Researcher: The target is a toxin from a Gammaproteobacteria bacterium, possibly just one domain of it: MPSYRLSPEAKKELLTIHAHTQYKWGIQQAQKYIDALEKKCEQLARSPHIGRERPEIKTGYRSITEGKHVIFYRVGDSGIEILRVLHGRMDIEHRMEQL

The binder is a nanobody that starts as: DVQLVESGGGLVQAGGSLGLSCAASGTIFNIVAMGWYRQAPGKQREMVATSLLGKFPDYADSAKGRFTISRDNAKNTVYLQMNSLKPEDTAVYYCNYVEAIGIGDYENYWGQGTQVTVSS

Modelled complex:
Amino acid sequence: MPSYRLSPEAKKELLTIHAHTQYKWGIQQAQKYIDALEKKCEQLARSPHIGRERPEIKTGYRSITEGKHVIFYRVGDSGIEILRVLHGRMDIEHRMEQL
Amino acid sequence: DVQLVESGGGLVQAGGSLGLSCAASGTIFNIVAMGWYRQAPGKQREMVATSLLGKFPDYADSAKGRFTISRDNAKNTVYLQMNSLKPEDTAVYYCNYVEAIGIGDYENYWGQGTQVTVSS
Repeated sequence: MPSYRLSPEAKKELLTIHAHTQYKWGIQQAQKYIDALEKKCEQLARSPHIGRERPEIKTGYRSITEGKHVIFYRVGDSGIEILRVLHGRMDIEHRMEQL
Repeated sequence: DVQLVESGGGLVQAGGSLGLSCAASGTIFNIVAMGWYRQAPGKQREMVATSLLGKFPDYADSAKGRFTISRDNAKNTVYLQMNSLKPEDTAVYYCNYVEAIGIGDYENYWGQGTQVTVSS
């Protein structure tokens, strides 16, 4: 069965997204949003090519949008690796700061 | 004063199956992660399987395809179904719950562990 793995950074980002959404919109909206993000990751594991190639960031990186966030991932040996889950308006500037 | 209690460990022959469960003795509010870790003699504790936010299962490479993490949300119980067991799976298995106690603040709860022994 196709699978995905979260990087340590993606795990921390998902926790932050959940906490922020829960604070602003309550637990039910936070759970809905997290569920949508997880379903997108499952979709990517089944069909890794559906995301946009991002060679301008790094060869092999791909991305796809869900809600207000962009999921960055790559295809590995036995599935996909979810690298980052970043807010869409900050993904380029954030990546430059991490160089 | 919450304690996690693992159960379901024991002795099993290679190729067999075993189901672990972990329940809290009290209430943990706002659980954001649950998982299973193991420690074999002479080795460091390693992740086996985790579930983040009731979703996002993650498995160690050694567990993929053989082990399944699941959760009963009504009981705040986490399970680990272990199939196709191998002698190298012999270890003490610990459950872990992570509670969010503030923005960016988390508390970890650990069980005392349950022994799994796989004979060849």

Where does it sit?

Modeller: Against two helices and a neighbouring strand, mainly through its CDR2 loop. All structures and outcomes here are computed predictions, untested by experiment. Numbering is sequential along each chain.

Researcher: What does changing binder leucine 53 to tyrosine, in CDR2, do?

Modeller: It scores far below the starting design, our reference until something ranks higher. Leu53 nestles against target Leu14, Leu15, His18 and Ile34, whereas the variant cannot be placed reliably. The aromatic ring may be too bulky for this spot.

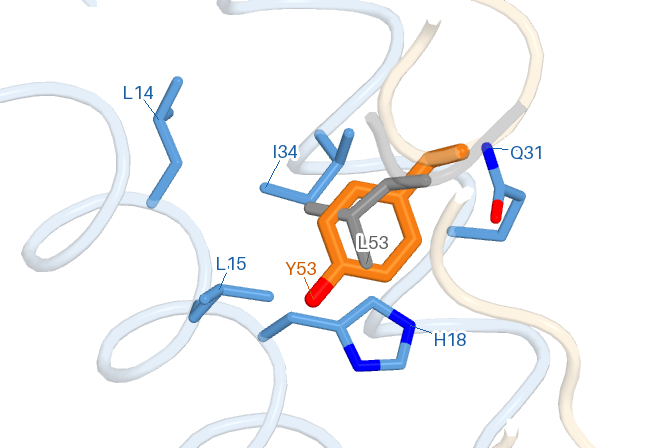
Leucine 53 to tyrosine, with the old side chain gray, the new one orange, and target residues including Leu14, His18 and Ile34 blue. In every panel, a dashed line is a polar contact in that particular model; only those that persist from model to model count as bonds in the text.

Researcher: And phenylalanine 56 to leucine, in the same loop?

Modeller: Predicted affinity is far lower. Phe56 spans target Tyr4, Leu6, Leu14, Ile34, Leu37 and Glu38, where strand meets helices. With leucine the pose is uncertain, suggesting that size and shape matter as well as hydrophobicity.

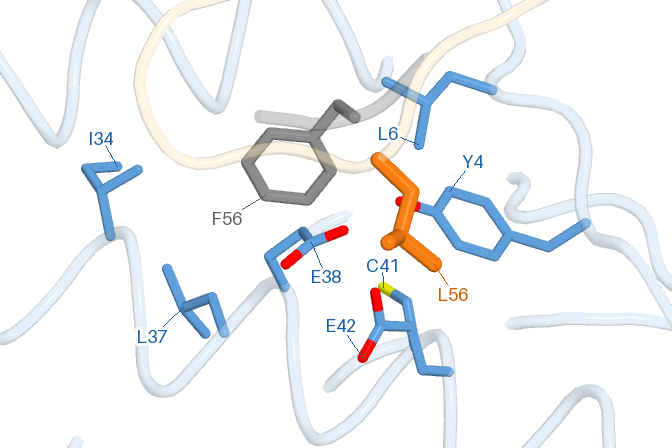
Phenylalanine 56 to leucine, overlaid on the reference pose near target Tyr4, Leu6 and Leu37.

Researcher: What about asparagine 30 to glutamine, in CDR1?

Modeller: It ranks about level. Asn30 only grazes target His18 and Gln22. The longer amide hydrogen-bonds to Gln22, perhaps gaining little because water competes at the interface edge.

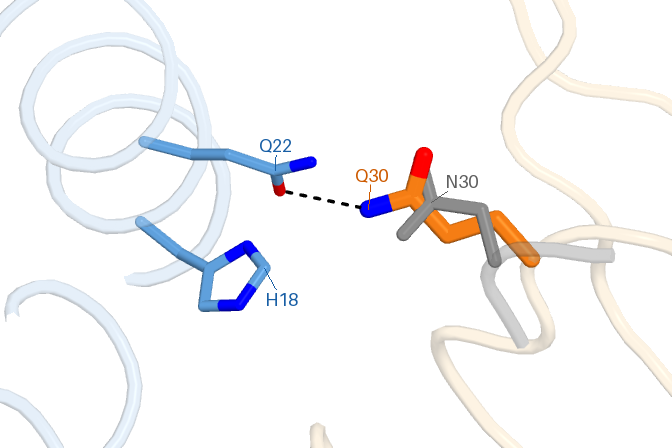
Asparagine 30 to glutamine beside target His18 and Gln22.

Researcher: Proline 57 to tyrosine, in CDR2?

Modeller: Predicted affinity is essentially unchanged. Proline brushes target Tyr4 and Glu38, while tyrosine finds no lasting partner. Binder Ile103 gains contact with target Tyr23, without net benefit.

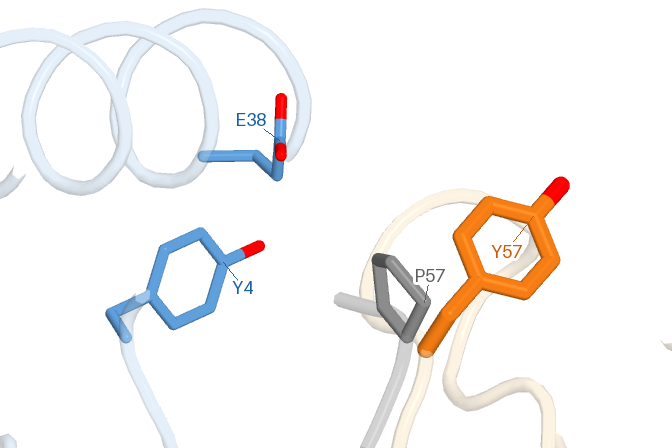
Proline 57 to tyrosine beside target Tyr4 and Glu38.

Researcher: Suppose valine 32 to threonine, in CDR1, joins leucine 52 to tyrosine and leucine 53 to lysine, in CDR2?

Modeller: The calculation strongly disfavors that. All three original residues touch target Leu15, and the variant has no dependable pose. Polar groups probably suit this greasy patch poorly, though no single mutation can be blamed.

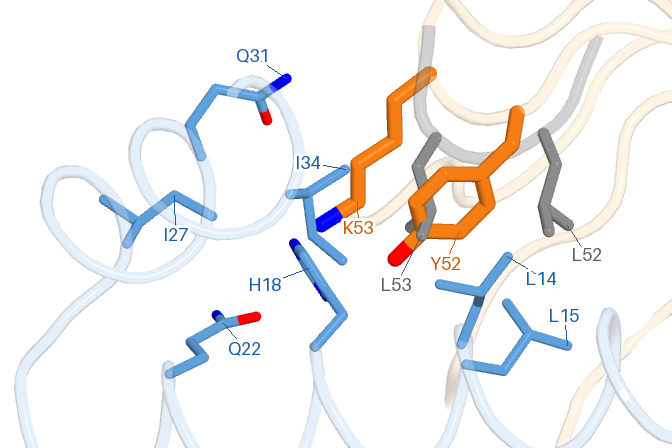
Leucine 52 to tyrosine and leucine 53 to lysine, overlaid on the reference pose near target Leu14 and Leu15.

Researcher: Asparagine 30 to histidine?

Modeller: It scores about the same, so the reference stays. Like asparagine, histidine merely skims target Gln22.

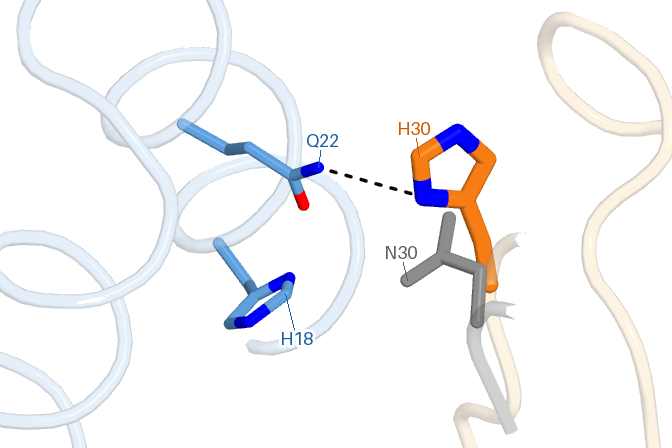
Asparagine 30 to histidine beside target His18 and Gln22.

Researcher: How about alanine 100 to arginine, in CDR3?

Modeller: This is predicted to boost binding and becomes the reference. Alanine makes no persistent contact. Arginine lies against target Ala19 and hydrogen-bonds to His18 and the Leu15 backbone. Its length and hydrogen-bond donors apparently engage helix surface that alanine cannot reach.

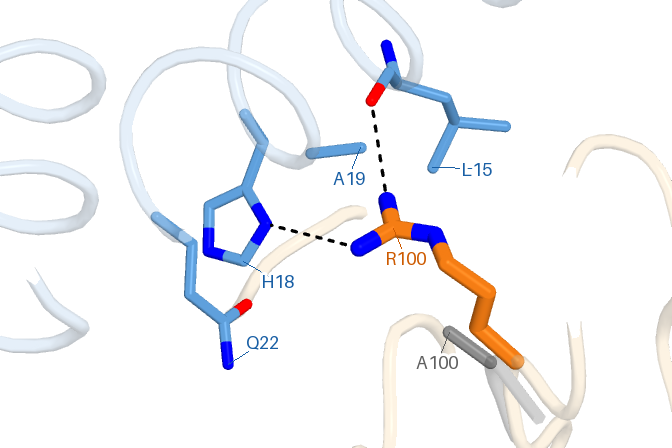
Alanine 100 to arginine beside target Leu15, His18 and Ala19.

Researcher: Leucine 52 to glutamate, phenylalanine 56 to serine and aspartate 58 to methionine, all in CDR2?

Modeller: The variant ranks far lower, with no reliable placement. It removes the Phe56 ring and Asp58's salt bridge to target Lys11, and puts a charge where Leu52 meets target Lys11, Leu14 and Leu15. Any of these could contribute.

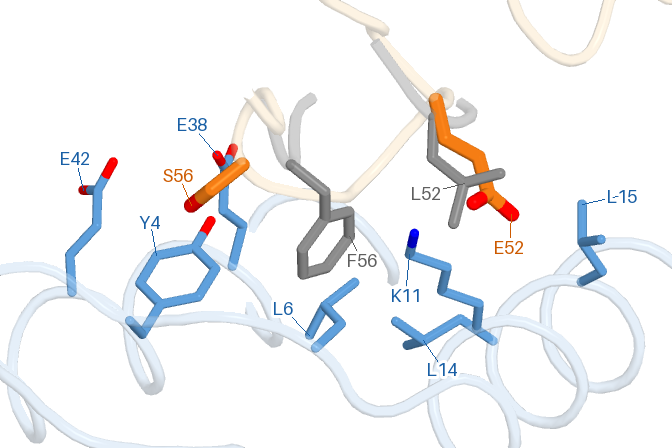
Phenylalanine 56 to serine and leucine 52 to glutamate, overlaid on the reference pose near target Tyr4 and Leu14.

Researcher: Asparagine 30 to glutamine, with lysine 55 to serine and phenylalanine 56 to leucine in CDR2?

Modeller: Predicted affinity is much lower, and the pose is unresolved. Lys55's salt bridge to target Asp35 goes, but the Phe56 mutation could suffice to explain the drop, given its effect alone.

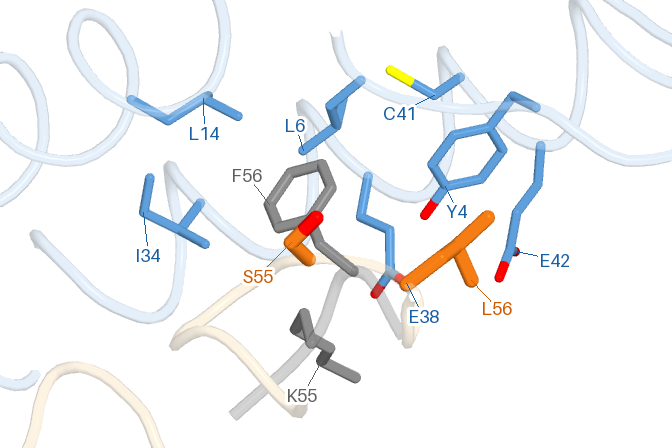
Phenylalanine 56 to leucine and lysine 55 to serine, overlaid on the reference pose near target Ile34 and Glu38.

Researcher: What does leucine 53 to proline do?

Modeller: It is predicted to diminish binding sharply, leaving no convincing pose. Proline probably cannot reproduce leucine's reach toward target Leu14 and Ile34, and may distort the loop.

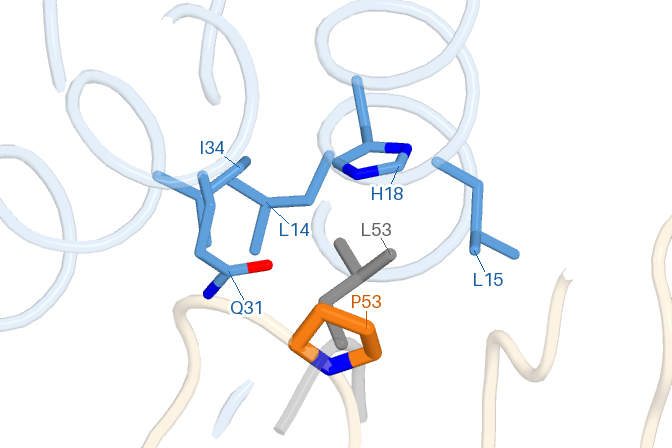
Leucine 53 to proline, overlaid on the reference pose near target Leu14 and Ile34.

Researcher: Leucine 52 to alanine, leucine 53 to valine and aspartate 58 to glutamate?

Modeller: Together they score far below the reference, and placement is uncertain. Hydrophobic character and charge are preserved, so fit is the likely problem: shorter side chains would cover less of target Leu14 and Leu15, and a longer acid may meet Lys11 differently.

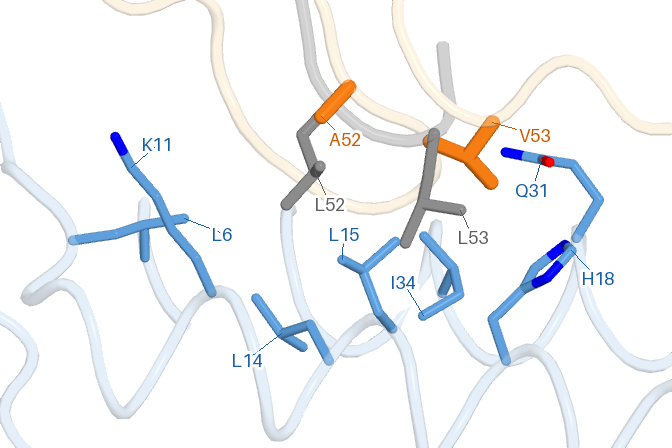
Leucine 53 to valine and leucine 52 to alanine, overlaid on the reference pose near target Leu14 and Leu15.

Researcher: Phenylalanine 56 to leucine and proline 57 to lysine, plus glutamate 99 to aspartate in CDR3?

Modeller: That ranks far lower, without a trustworthy pose. Pro57 and Glu99 have little or no target contact in the reference, so suspicion falls on the missing aromatic ring.

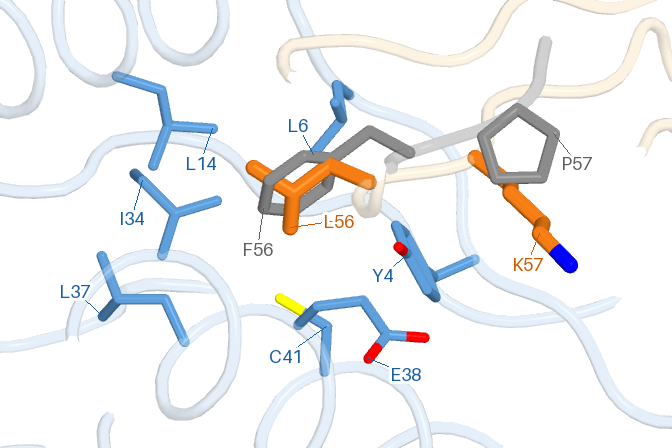
Phenylalanine 56 to leucine and proline 57 to lysine beside target Tyr4 and Glu38.

Researcher: Asparagine 30 to glutamine and proline 57 to threonine, plus isoleucine 103 to tyrosine in CDR3?

Modeller: The calculation favors this variant, making it the reference. Gln30 hydrogen-bonds to target Gln22, and Thr57 lightly touches target Tyr4. Unlike isoleucine, Tyr103 rests steadily against target Ala19 and Tyr23. Broader helix coverage may help, but the credit cannot be assigned, and Gln30 alone is neutral in the starting design.

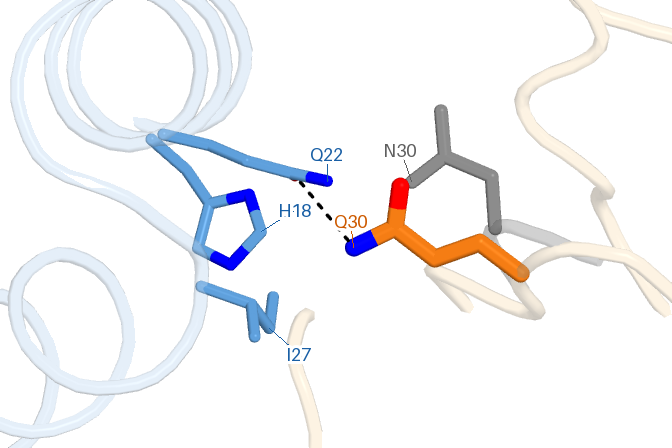
Asparagine 30 to glutamine beside target His18, Gln22 and Ile27.

Researcher: Aspartate 58 to tyrosine, arginine 100 to leucine and tyrosine 103 to phenylalanine?

Modeller: Predicted affinity is far lower. Tyr58 lies along target Tyr4, Arg5 and Leu6 but forfeits the Lys11 salt bridge. Leu100 loses arginine's hydrogen bonds to target Leu15, His18 and Gln22, and Phe103 keeps only target Tyr23. Binder Tyr106 gains a hydrogen bond to the target's Leu15 backbone, but the new contacts apparently cannot repay the losses.

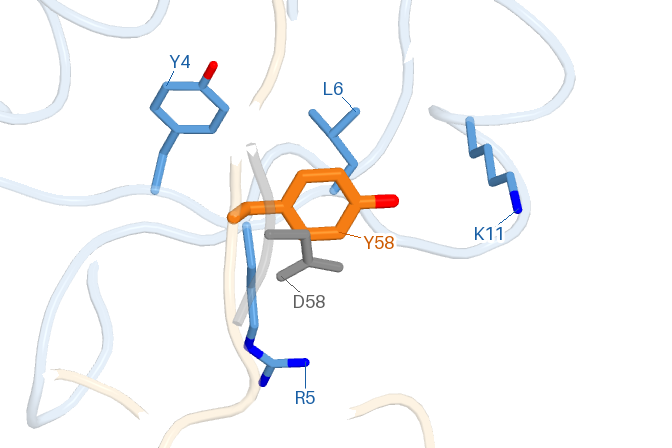
Aspartate 58 to tyrosine beside target Tyr4, Arg5, Leu6 and Lys11.

Researcher: Leucine 52 to glutamate, lysine 55 to arginine and arginine 100 to glycine?

Modeller: These are heavily disfavored by the calculation, and no clear pose emerges. Position 55 stays positive, so likelier causes are the acid beside the target's leucines and the loss of Arg100's hydrogen bonds.

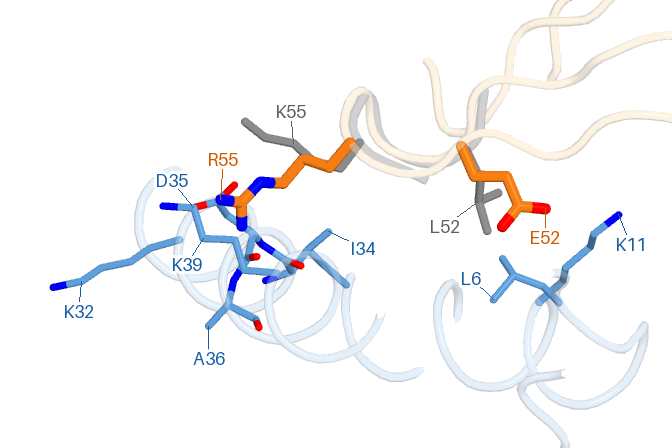
Leucine 52 to glutamate and lysine 55 to arginine, overlaid on the reference pose near target Lys11 and Asp35.

Researcher: And phenylalanine 56 to leucine alone, on the current reference?

Modeller: It scores far below it. Here leucine retains target Tyr4, Leu6 and Glu38 but loses Leu14, Ile34 and Leu37. That supports the idea that the ring fills a hydrophobic pocket which leucine leaves partly empty.

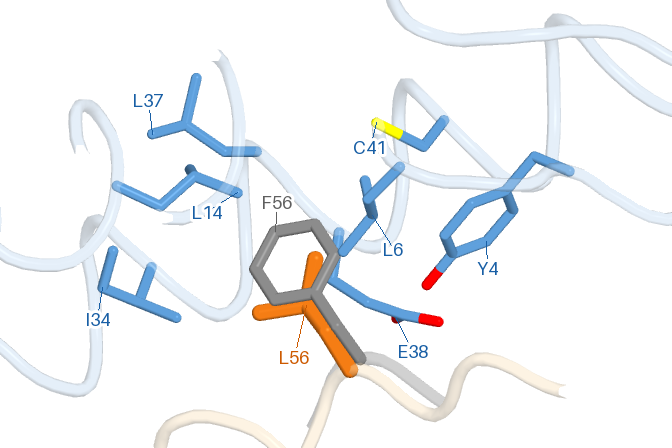
Phenylalanine 56 to leucine beside target Leu6, Leu14, Ile34 and Leu37.

Researcher: Tyrosine 103 to arginine?

Modeller: The ranking hardly moves, and tyrosine stays. Packing against target Ala19 and Tyr23 gives way to glancing contact with His20 and Tyr23, so this ring seems dispensable.

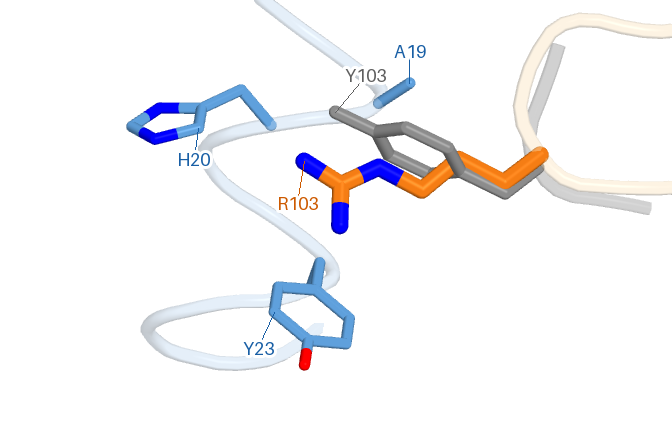
Tyrosine 103 to arginine beside target Ala19, His20 and Tyr23.

Researcher: Leucine 52 to glycine, leucine 53 to glycine and aspartate 58 to glutamate?

Modeller: The variant ranks much lower and cannot be positioned with confidence. Glycines offer no side chains to cover target Leu14 and Leu15, and may loosen CDR2. The glutamate's share is unknown.

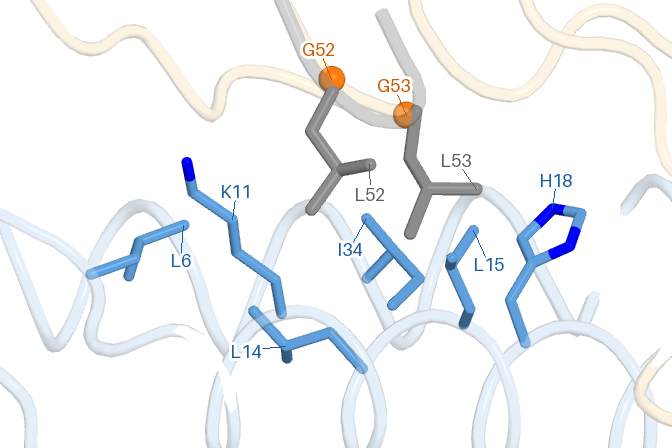
Leucines 52 and 53 to glycine, overlaid on the reference pose near target Leu14 and Leu15.

Researcher: Lysine 55 to serine alone?

Modeller: It scores above the reference and replaces it. Serine trades the salt bridge to target Asp35 for a hydrogen bond, keeping contact with Glu38 but not Ile34. Binder Phe56 now reaches target Cys41, while binder Thr57 and Asp58 gain backbone-mediated hydrogen bonds to target Tyr4 and Leu6, respectively. The smaller residue may let CDR2 settle closer.

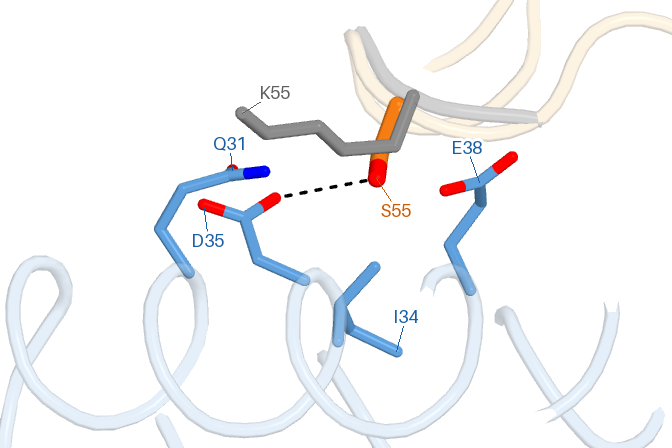
Lysine 55 to serine beside target Ile34, Asp35 and Glu38.

Researcher: Which design ranks highest overall?

Modeller: The one carrying Gln30, Ser55, Thr57, Arg100 and Tyr103. It scores far above the start, with a confidently predicted interface: DVQLVESGGGLVQAGGSLGLSCAASGTIFQIVAMGWYRQAPGKQREMVATSLLGSFTDYADSAKGRFTISRDNAKNTVYLQMNSLKPEDTAVYYCNYVERIGYGDYENYWGQGTQVTVSS

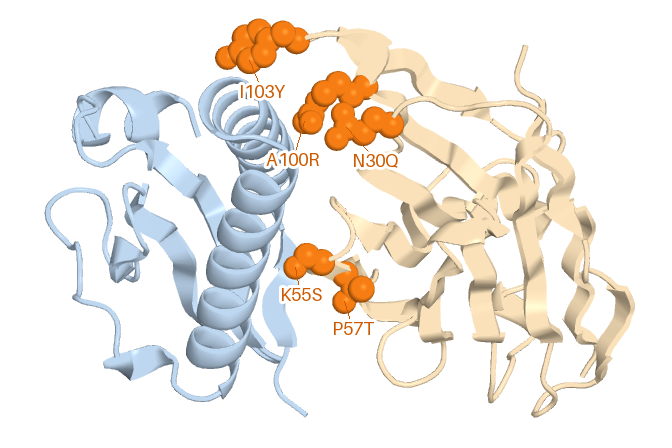
The final complex, with the target pale blue, the binder pale orange and side chains differing from the start as orange spheres.

Researcher: So what does this target want from a binder?

Modeller: The predictions favor a closely fitted hydrophobic core in CDR2: phenylalanine at 56 between strand and helices, and leucines at 52 and 53 over target Leu14 and Leu15. Around it, they favor a small polar serine at 55 facing target Asp35, and arginine at 100 hydrogen-bonding along the helix near target His18. Aspartate at 58, paired with target Arg5 and Lys11, looks worth keeping, although it and Leu52 change only in combinations. Binder positions 30, 57 and 103 are more tolerant. The predictions argue against shrinking Phe56, replacing the leucine pair with bulkier, smaller or charged residues, and trading the polar contacts of 58 and 100 together for hydrophobic packing.